User: What surface does this minibinder cover on its target, a glycoside hydrolase family 108 protein from Catalimonadaceae?

Target: MSFETAYNHLMQFEGNYAHVKGDMGGETYKGIARRYHPHWSGWATIDEYKIKHGPLKRNHYIPDPELDQKVKAFYLANYWHEIYCSKIADERVAHLMFDFYVHSGHVGMKIVQRCVNQLLDRDVLKIDGIVGKITLNWINKIPGELLHDLIKERRRDFLEGLASRPGQSKFLKGWMRRVDSFPTLTDEAGSWV

Starting binder: MRRANLELQKFKDKDEFLAWAEEQLEAFAERFDAYSDEDSTDEDFQILRNLILRIFARRLARF

Predicted starting complex, target first:
């Protein structure tokens, strides 16, 4: 249930089929890049579909329930399990961390670890972007609403910083919409020191 | 394991809020103890507890 909800939320922000120009982008389906995951079994399904139906346009959805399950399995194995979201006691923290990990990778998890250290006003965690037992135990000791809202604010700060780089400001609105899809839980926004 | 619920919500009066706040502090203490190890200190507990109390103080001022 918890993963299903987080996955359905994530899918609101991942496009369907895309084939970006040049070698850097490659083919992508539901956020899964062929360049980085050439052996993902969903690519065989996509290739067969293209043979039957011809080249795909941007954002084409392939109506194949087996492919849908392969996409879900990909995110479960590569993101949800990788940071042990099932061991995060507060579901709302788990969902925010899952989305942040998909969107920003280990940089996002370093930000989570900095949030923990900020709330404790000391370095209880190494900032290595690896969610292990020590990180999980501290996450689970902290009131989830406080940790959630601080992570959300620091994620916003991070993305605003990226958007200030040349050529990046056009992404800010989409990035903020994604951040704001996680409602603030307390009235403590902006009071963290 | 029960977790504290610090979400924004509405209360009929101060007495309802204070009873709820006491329950949240008990839930927090239980959670902190459940996940404590040799690296956890009483000072860590008090820091987090004081953040919770700061939330309660702000909400109490709204009555």
């Amino acid at each position: 249930m918890s993963f299903e909800t987080a996955y359905n939320h994530l899918m609101q922000f991942e496009g369907n089929y895309a084939h970006v120009k040049g070698d850097m982008g490659g083919e992508t389906y539901k956020g899964i890049a062929r360049r980085y995951h050439p052996h993902w079994s969903g690519w065989a399904t996509i290739d067969e579909y293209k043979i039957k139906h011809g080249p795909l346009k941007r954002n084409h959805y392939i109506p194949d329930p087996e492919l849908d399950q392969k996409v879900k399995a990909f995110y479960l194995a590569n993101y949800w399990h990788e940071i042990y979201c099932s061991k995060i006691a507060d579901e709302r923290v788990a969902h925010l961390m899952f989305d942040f990990y998909v969107h920003s990778g280990h940089v996002g998890m370093k930000i989570v670890q900095r949030c923990v250290n900020q709330l404790l006003d000391r370095d209880v965690l190494k900032i290595d972007g690896i969610v292990g037992k020590i990180t999980l135990n501290w996450i689970n000791k902290i009131p989830g609403e406080l940790l959630h809202d601080l992570i959300k604010e620091r994620r916003r700060d991070f993305l605003e910083g990226l958007a200030s780089r040349p050529g990046q400001s056009k992404f800010l609105k989409g990035w903020m919409r994604r951040v704001d899809s996680f409602p603030t839980l307390t009235d403590e926004a902006g009071s963290w020191v | 394991m029960r977790r504290a619920n610090l979400e924004l919500q509405k209360f009929k009066d101060k007495d309802e809020f204070l009873a709820w706040a006491e329950e949240q502090l008990e839930a927090f203490a239980e959670r902190f103890d459940a996940y404590s190890d040799e690296d956890s200190t009483d000072e860590d507990f008090q820091i987090l507890r004081n953040l919770i109390l700061r939330i309660f103080a702000r909400r109490l001022a709204r009555f």

Reply: It covers a patch of helices and loops where the target's hydrophobic L119, L120, P143 and L146 lie among charged residues such as R122, K141 and D187. None of these binders has been made or assayed, so structures and binding outcomes alike are predictions. Each mutant is compared with the parent sequence, meaning the best design so far.

User: Could L8→P give the binder a tighter hold?

Reply: Yes, a tighter hold is predicted, and proline joins the parent sequence. Leucine in this loop touches the target's D187, while proline also reaches T186. Its ring may steady the loop.

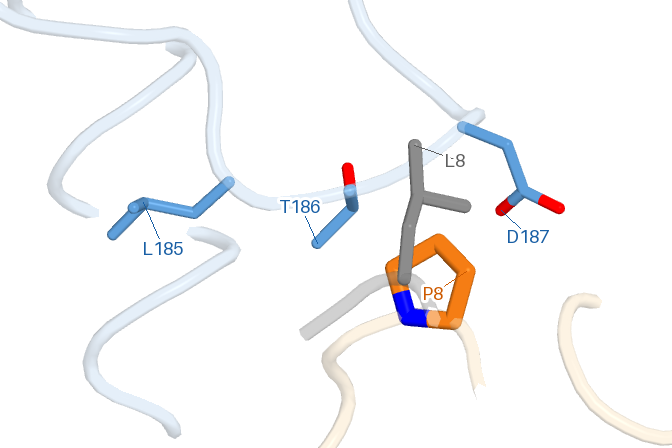
L8→P is shown near target L185, T186 and D187, with the old side chain gray, the new one orange and target residues blue. Here and below, any dashes link polar atoms that lie close in one sampled model; only those that persist from model to model count as bonds in the text.

User: Does R58→P leave binding better or worse?

Reply: Far worse, by prediction, so arginine stays. Its salt bridge from the binder's second helix to target E188 disappears, proline makes no lasting contact, and the binder shifts. Lacking a backbone NH, proline probably also disturbs the helix.

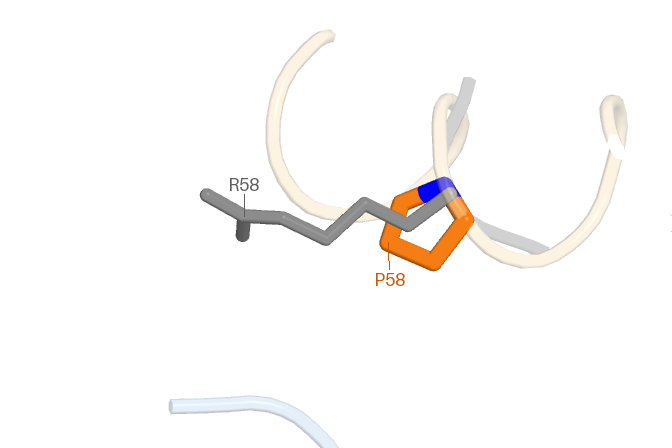
R58→P is shown with the old binder overlaid on the new pose.

User: Is Y35→D beneficial, detrimental or neutral?

Reply: Detrimental in the model. Tyrosine, in the first helix, rests against target N140 and K141, and its backbone hydrogen-bonds to K141. Aspartate keeps only the K141 packing, perhaps being too short to replace the ring.

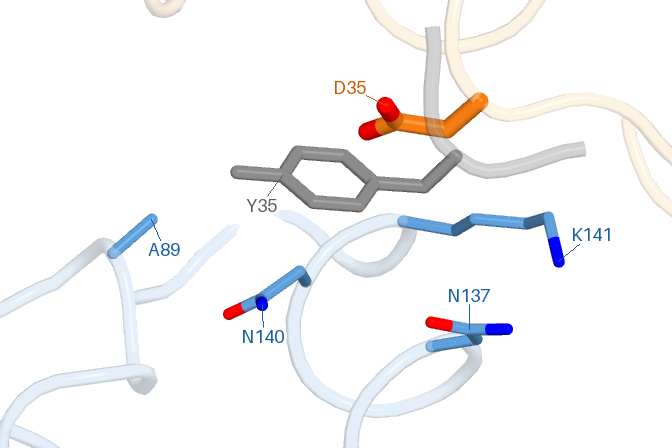
Y35→D is shown with target A89, N137, N140 and K141.

User: In which direction does L48→E push binding?

Reply: Nowhere much, computationally, so leucine remains. This second-helix position trades packing against target L120 and I142 for W138 contact and a K141 salt bridge. The binder sits differently, so the tie does not show that the original site accepts charge.

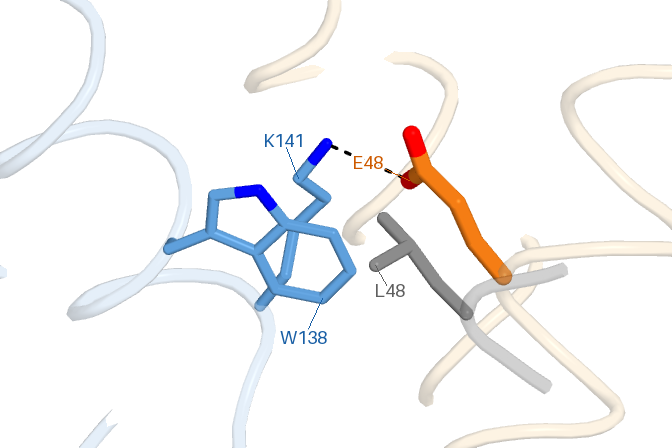
L48→E is shown near target W138 and K141, with the old binder overlaid on the new pose.

User: Does the L51→M mutant gain or lose affinity?

Reply: Neither; predicted affinity is conserved, and the parent sequence stands. From the second helix, leucine touches target L146 and W192, whereas methionine touches L119 and L146, apparently an even hydrophobic trade.

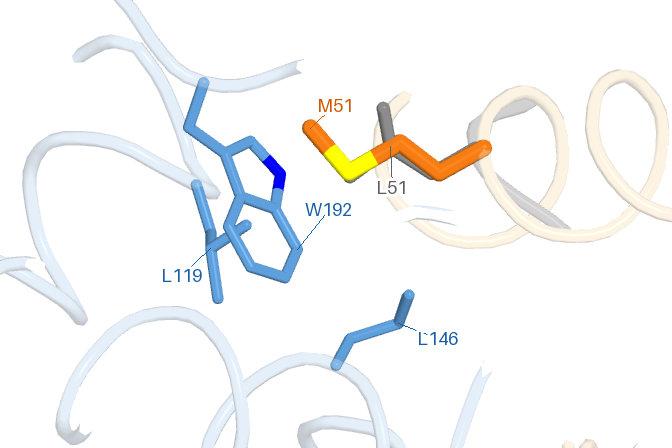
L51→M is shown with target L119, L146 and W192.

User: Could L6→F tighten the hold?

Reply: No, the modelled hold is looser. This loop leucine lies against target P143, E145 and L146. Phenylalanine preserves the backbone hydrogen bond to E145 but loses L146, suggesting that the ring fits less well.

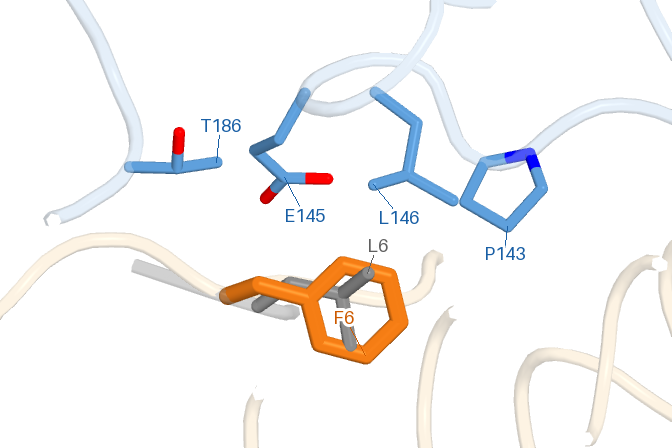
L6→F is shown with target P143, E145, L146 and T186.

User: Tell me whether E16→D makes binding better or worse.

Reply: Neither; predicted binding is about equal, and glutamate stays. Neither side chain at this first-helix position makes sustained contact with the target.

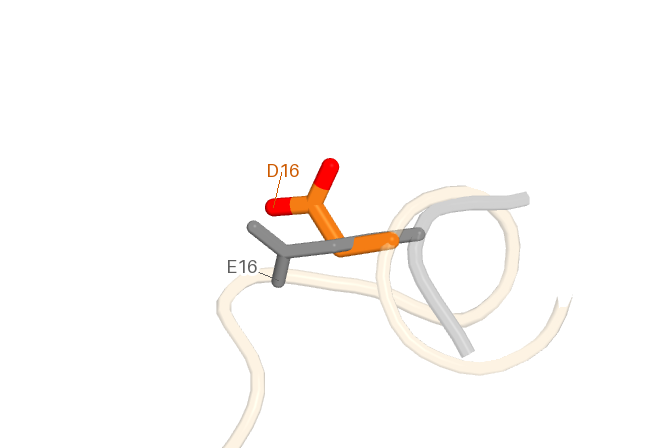
E16→D is shown with no target residue close enough to draw.

User: Choose a label for I52→L: beneficial, detrimental or neutral.

Reply: Detrimental, according to the prediction. Both isomers touch target P143 from the second helix, but binder L6 loses target P143 and binder P8 loses target T186. The altered branching may unsettle that loop, although binder E7 gains contact with target L185.

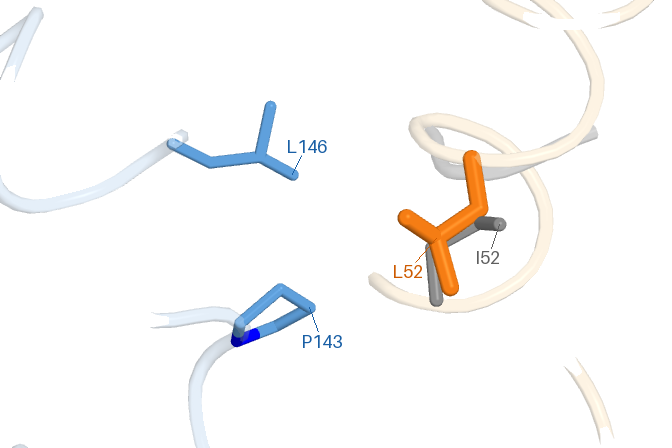
I52→L is shown with target P143 and L146.

User: Which way does Y35→Q move binding?

Reply: Downward in the model, so tyrosine stays. Glutamine still touches target N140 and K141, and a bond to K141's backbone replaces the one made by the binder's backbone. With aspartate also falling short, the broad aromatic ring seems to matter.

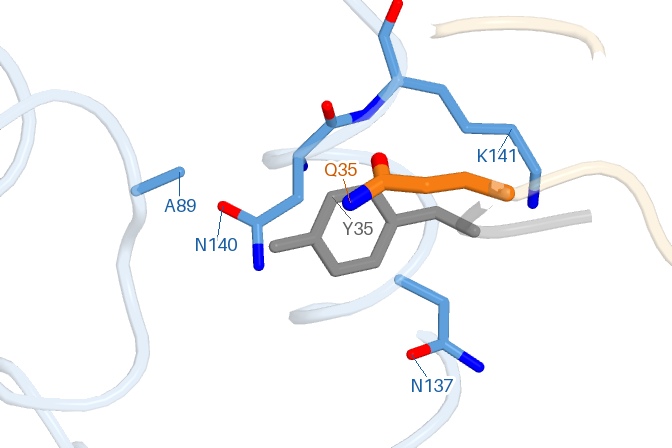
Y35→Q is shown with target A89, N137, N140 and K141.

User: Does I47→Q gain or lose affinity against the parent sequence?

Reply: It gains predicted affinity and is carried forward. Isoleucine in the second helix touches only target L120. Glutamine keeps that contact, reaches D121 and hydrogen-bonds to the backbone of L119. Its amide probably satisfies a polar group that a hydrocarbon cannot.

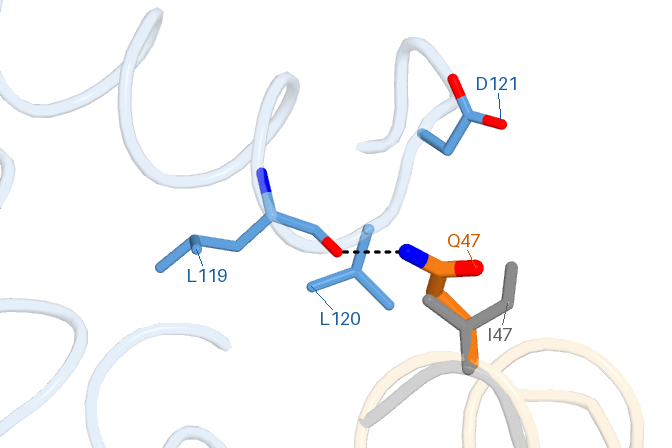
I47→Q is shown with target L119, L120 and D121.

User: Could R31→Q give a tighter hold?

Reply: Yes, the computed hold is tighter, and this substitution is kept too. Arginine in the first helix only grazes target A89 and N140. Glutamine hydrogen-bonds to the target backbone at N140 and I142 and leans on K141. A shorter, neutral side chain seems better matched to this stretch.

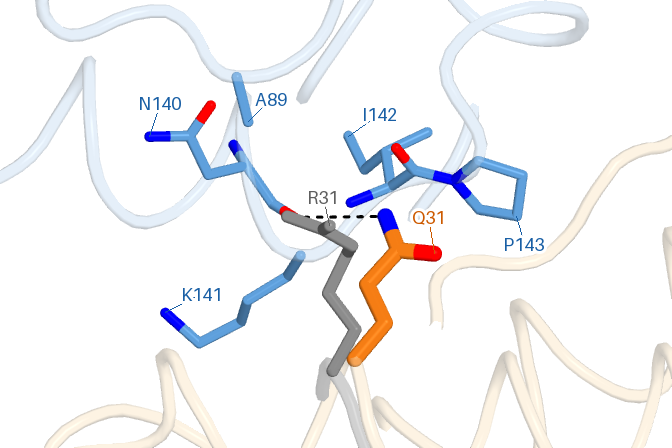
R31→Q is shown with target A89, N140, K141, I142 and P143.

User: On this updated parent sequence, is L6→F better or worse?

Reply: Worse again, by prediction. Phenylalanine now retains target P143, L146 and the backbone hydrogen bond, but loses packing against E145. In both backgrounds it covers less of the patch than leucine does.

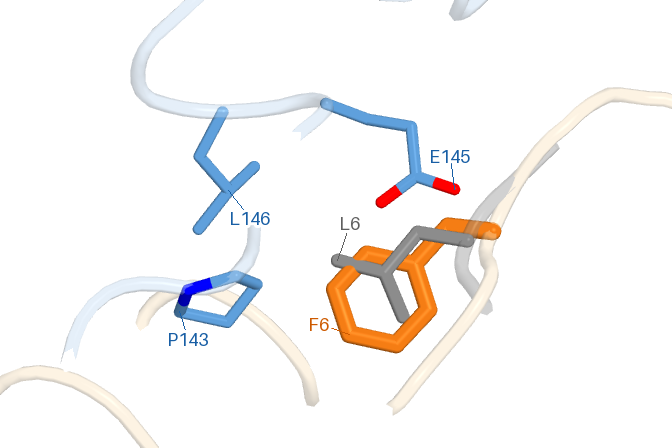
L6→F is shown with target P143, E145 and L146.

User: Would you call L51→I beneficial, detrimental or neutral?

Reply: Neutral in the model, so leucine stays. Isoleucine keeps target L119 and W192 and adds L146. That gain may be offset as binder R58 loses a hydrogen bond to target S191 and binder R62 a salt bridge to target E188.

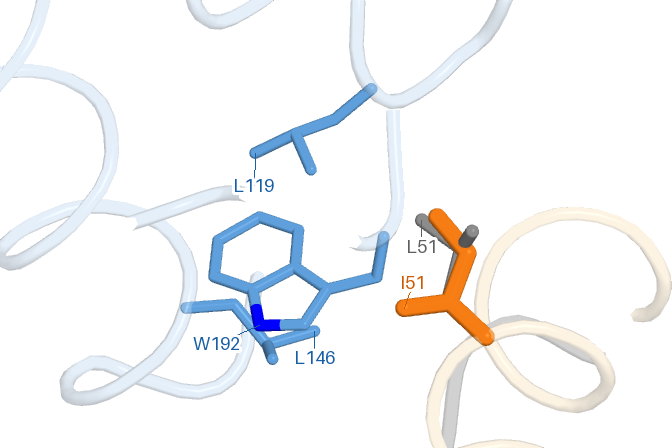
L51→I is shown with target L119, L146 and W192.

User: In which direction does R3→L push binding?

Reply: Sharply downward, the prediction says. This loop arginine touches target A89 and D90 and hydrogen-bonds to A89's backbone. Leucine instead occupies target P143, E145 and L146, while binder L6 loses P143 and E145. The loop appears to slip out of register.

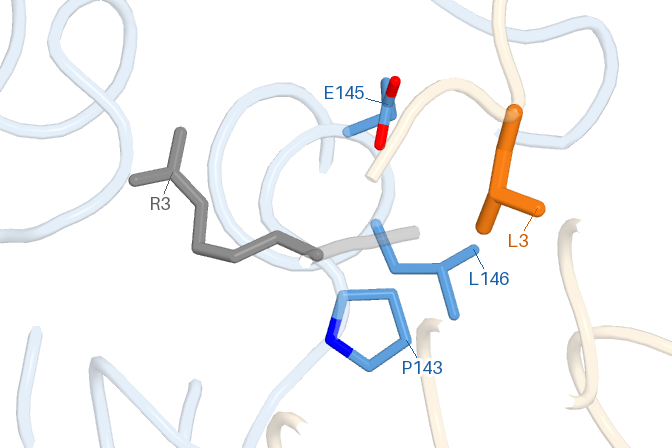
R3→L is shown near target P143, E145 and L146, with the old binder overlaid on the new pose.

User: Does the D39→E mutant gain or lose affinity?

Reply: Neither; expected affinity is about the same, and aspartate remains. Either loop residue bonds to target R122 through its own backbone, which plausibly makes side-chain length unimportant.

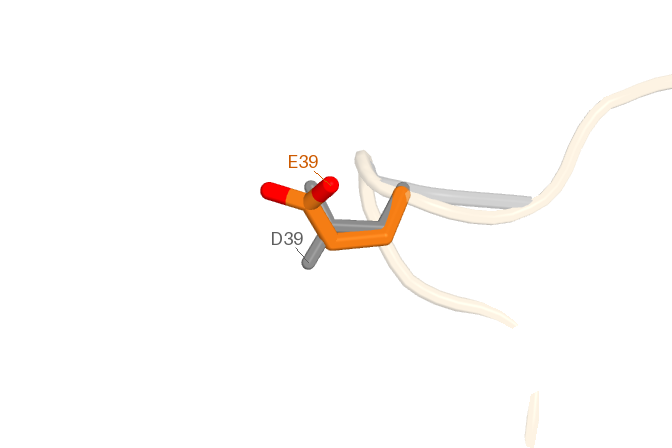
D39→E is shown with no target residue close enough to draw.

User: Could F32→M strengthen the hold?

Reply: No, a looser hold is predicted. Both residues lie against target K141 from the first helix, so the contacts do not explain the loss. A flat ring may support the lysine's hydrocarbon stem better.

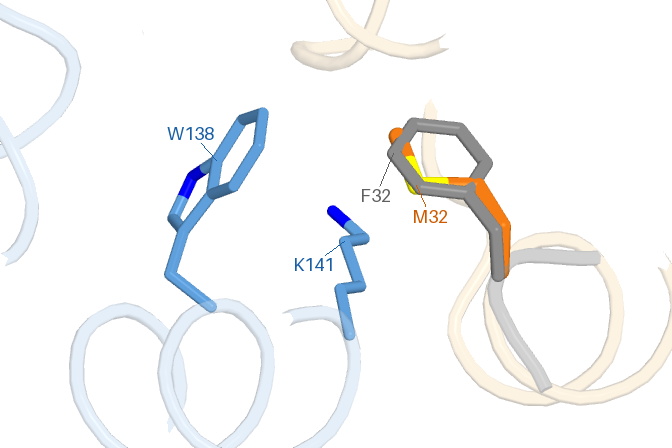
F32→M is shown with target W138 and K141.

User: Is binding better or worse with I55→V?

Reply: Neither; computed binding is about equal, and isoleucine stays. Both touch target W192 from the second helix, so the extra carbon seems dispensable.

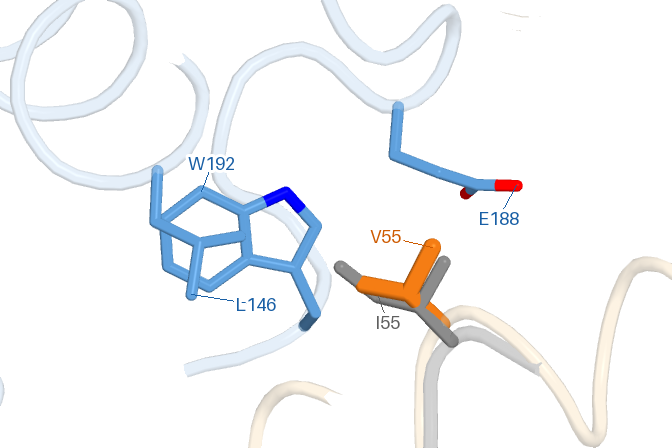
I55→V is shown with target L146, E188 and W192.

User: Which design comes out best overall?

Reply: The L8→P + I47→Q + R31→Q mutant, which is predicted to bind far better than the start and has a confidently modelled interface.

Final binder: MRRANLEPQKFKDKDEFLAWAEEQLEAFAEQFDAYSDEDSTDEDFQQLRNLILRIFARRLARF

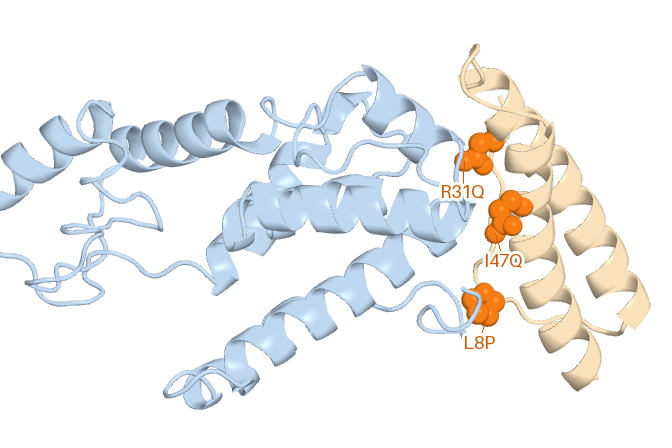
The final complex is shown with the target pale blue, the binder pale orange and side chains that differ from the start as orange spheres.

User: What does this target want from a binder?

Reply: The predictions favor hydrophobic packing bordered by hydrogen bonds to the target's backbone. Glutamines at binder positions 31 and 47 supply such bonds, to target N140 and I142 and to target L119 respectively. Aromatic rings are preferred at binder positions 32 and 35, beside target K141.

In the binder's opening loop, they favor R3 against target A89 and D90, L6 across target P143, E145 and L146, and P8 against target T186 and D187. In its second helix, they favor I52 on target P143 and R58 paired with target E188. Binder positions 51 and 55 tolerate the similar hydrophobic residues tried, and 16 and 39 accept either acidic residue.

They argue most strongly against proline at binder position 58 and leucine at 3. They also disfavor replacing the rings at 32 and 35, enlarging 6 to phenylalanine, and even the modest change to leucine at 52.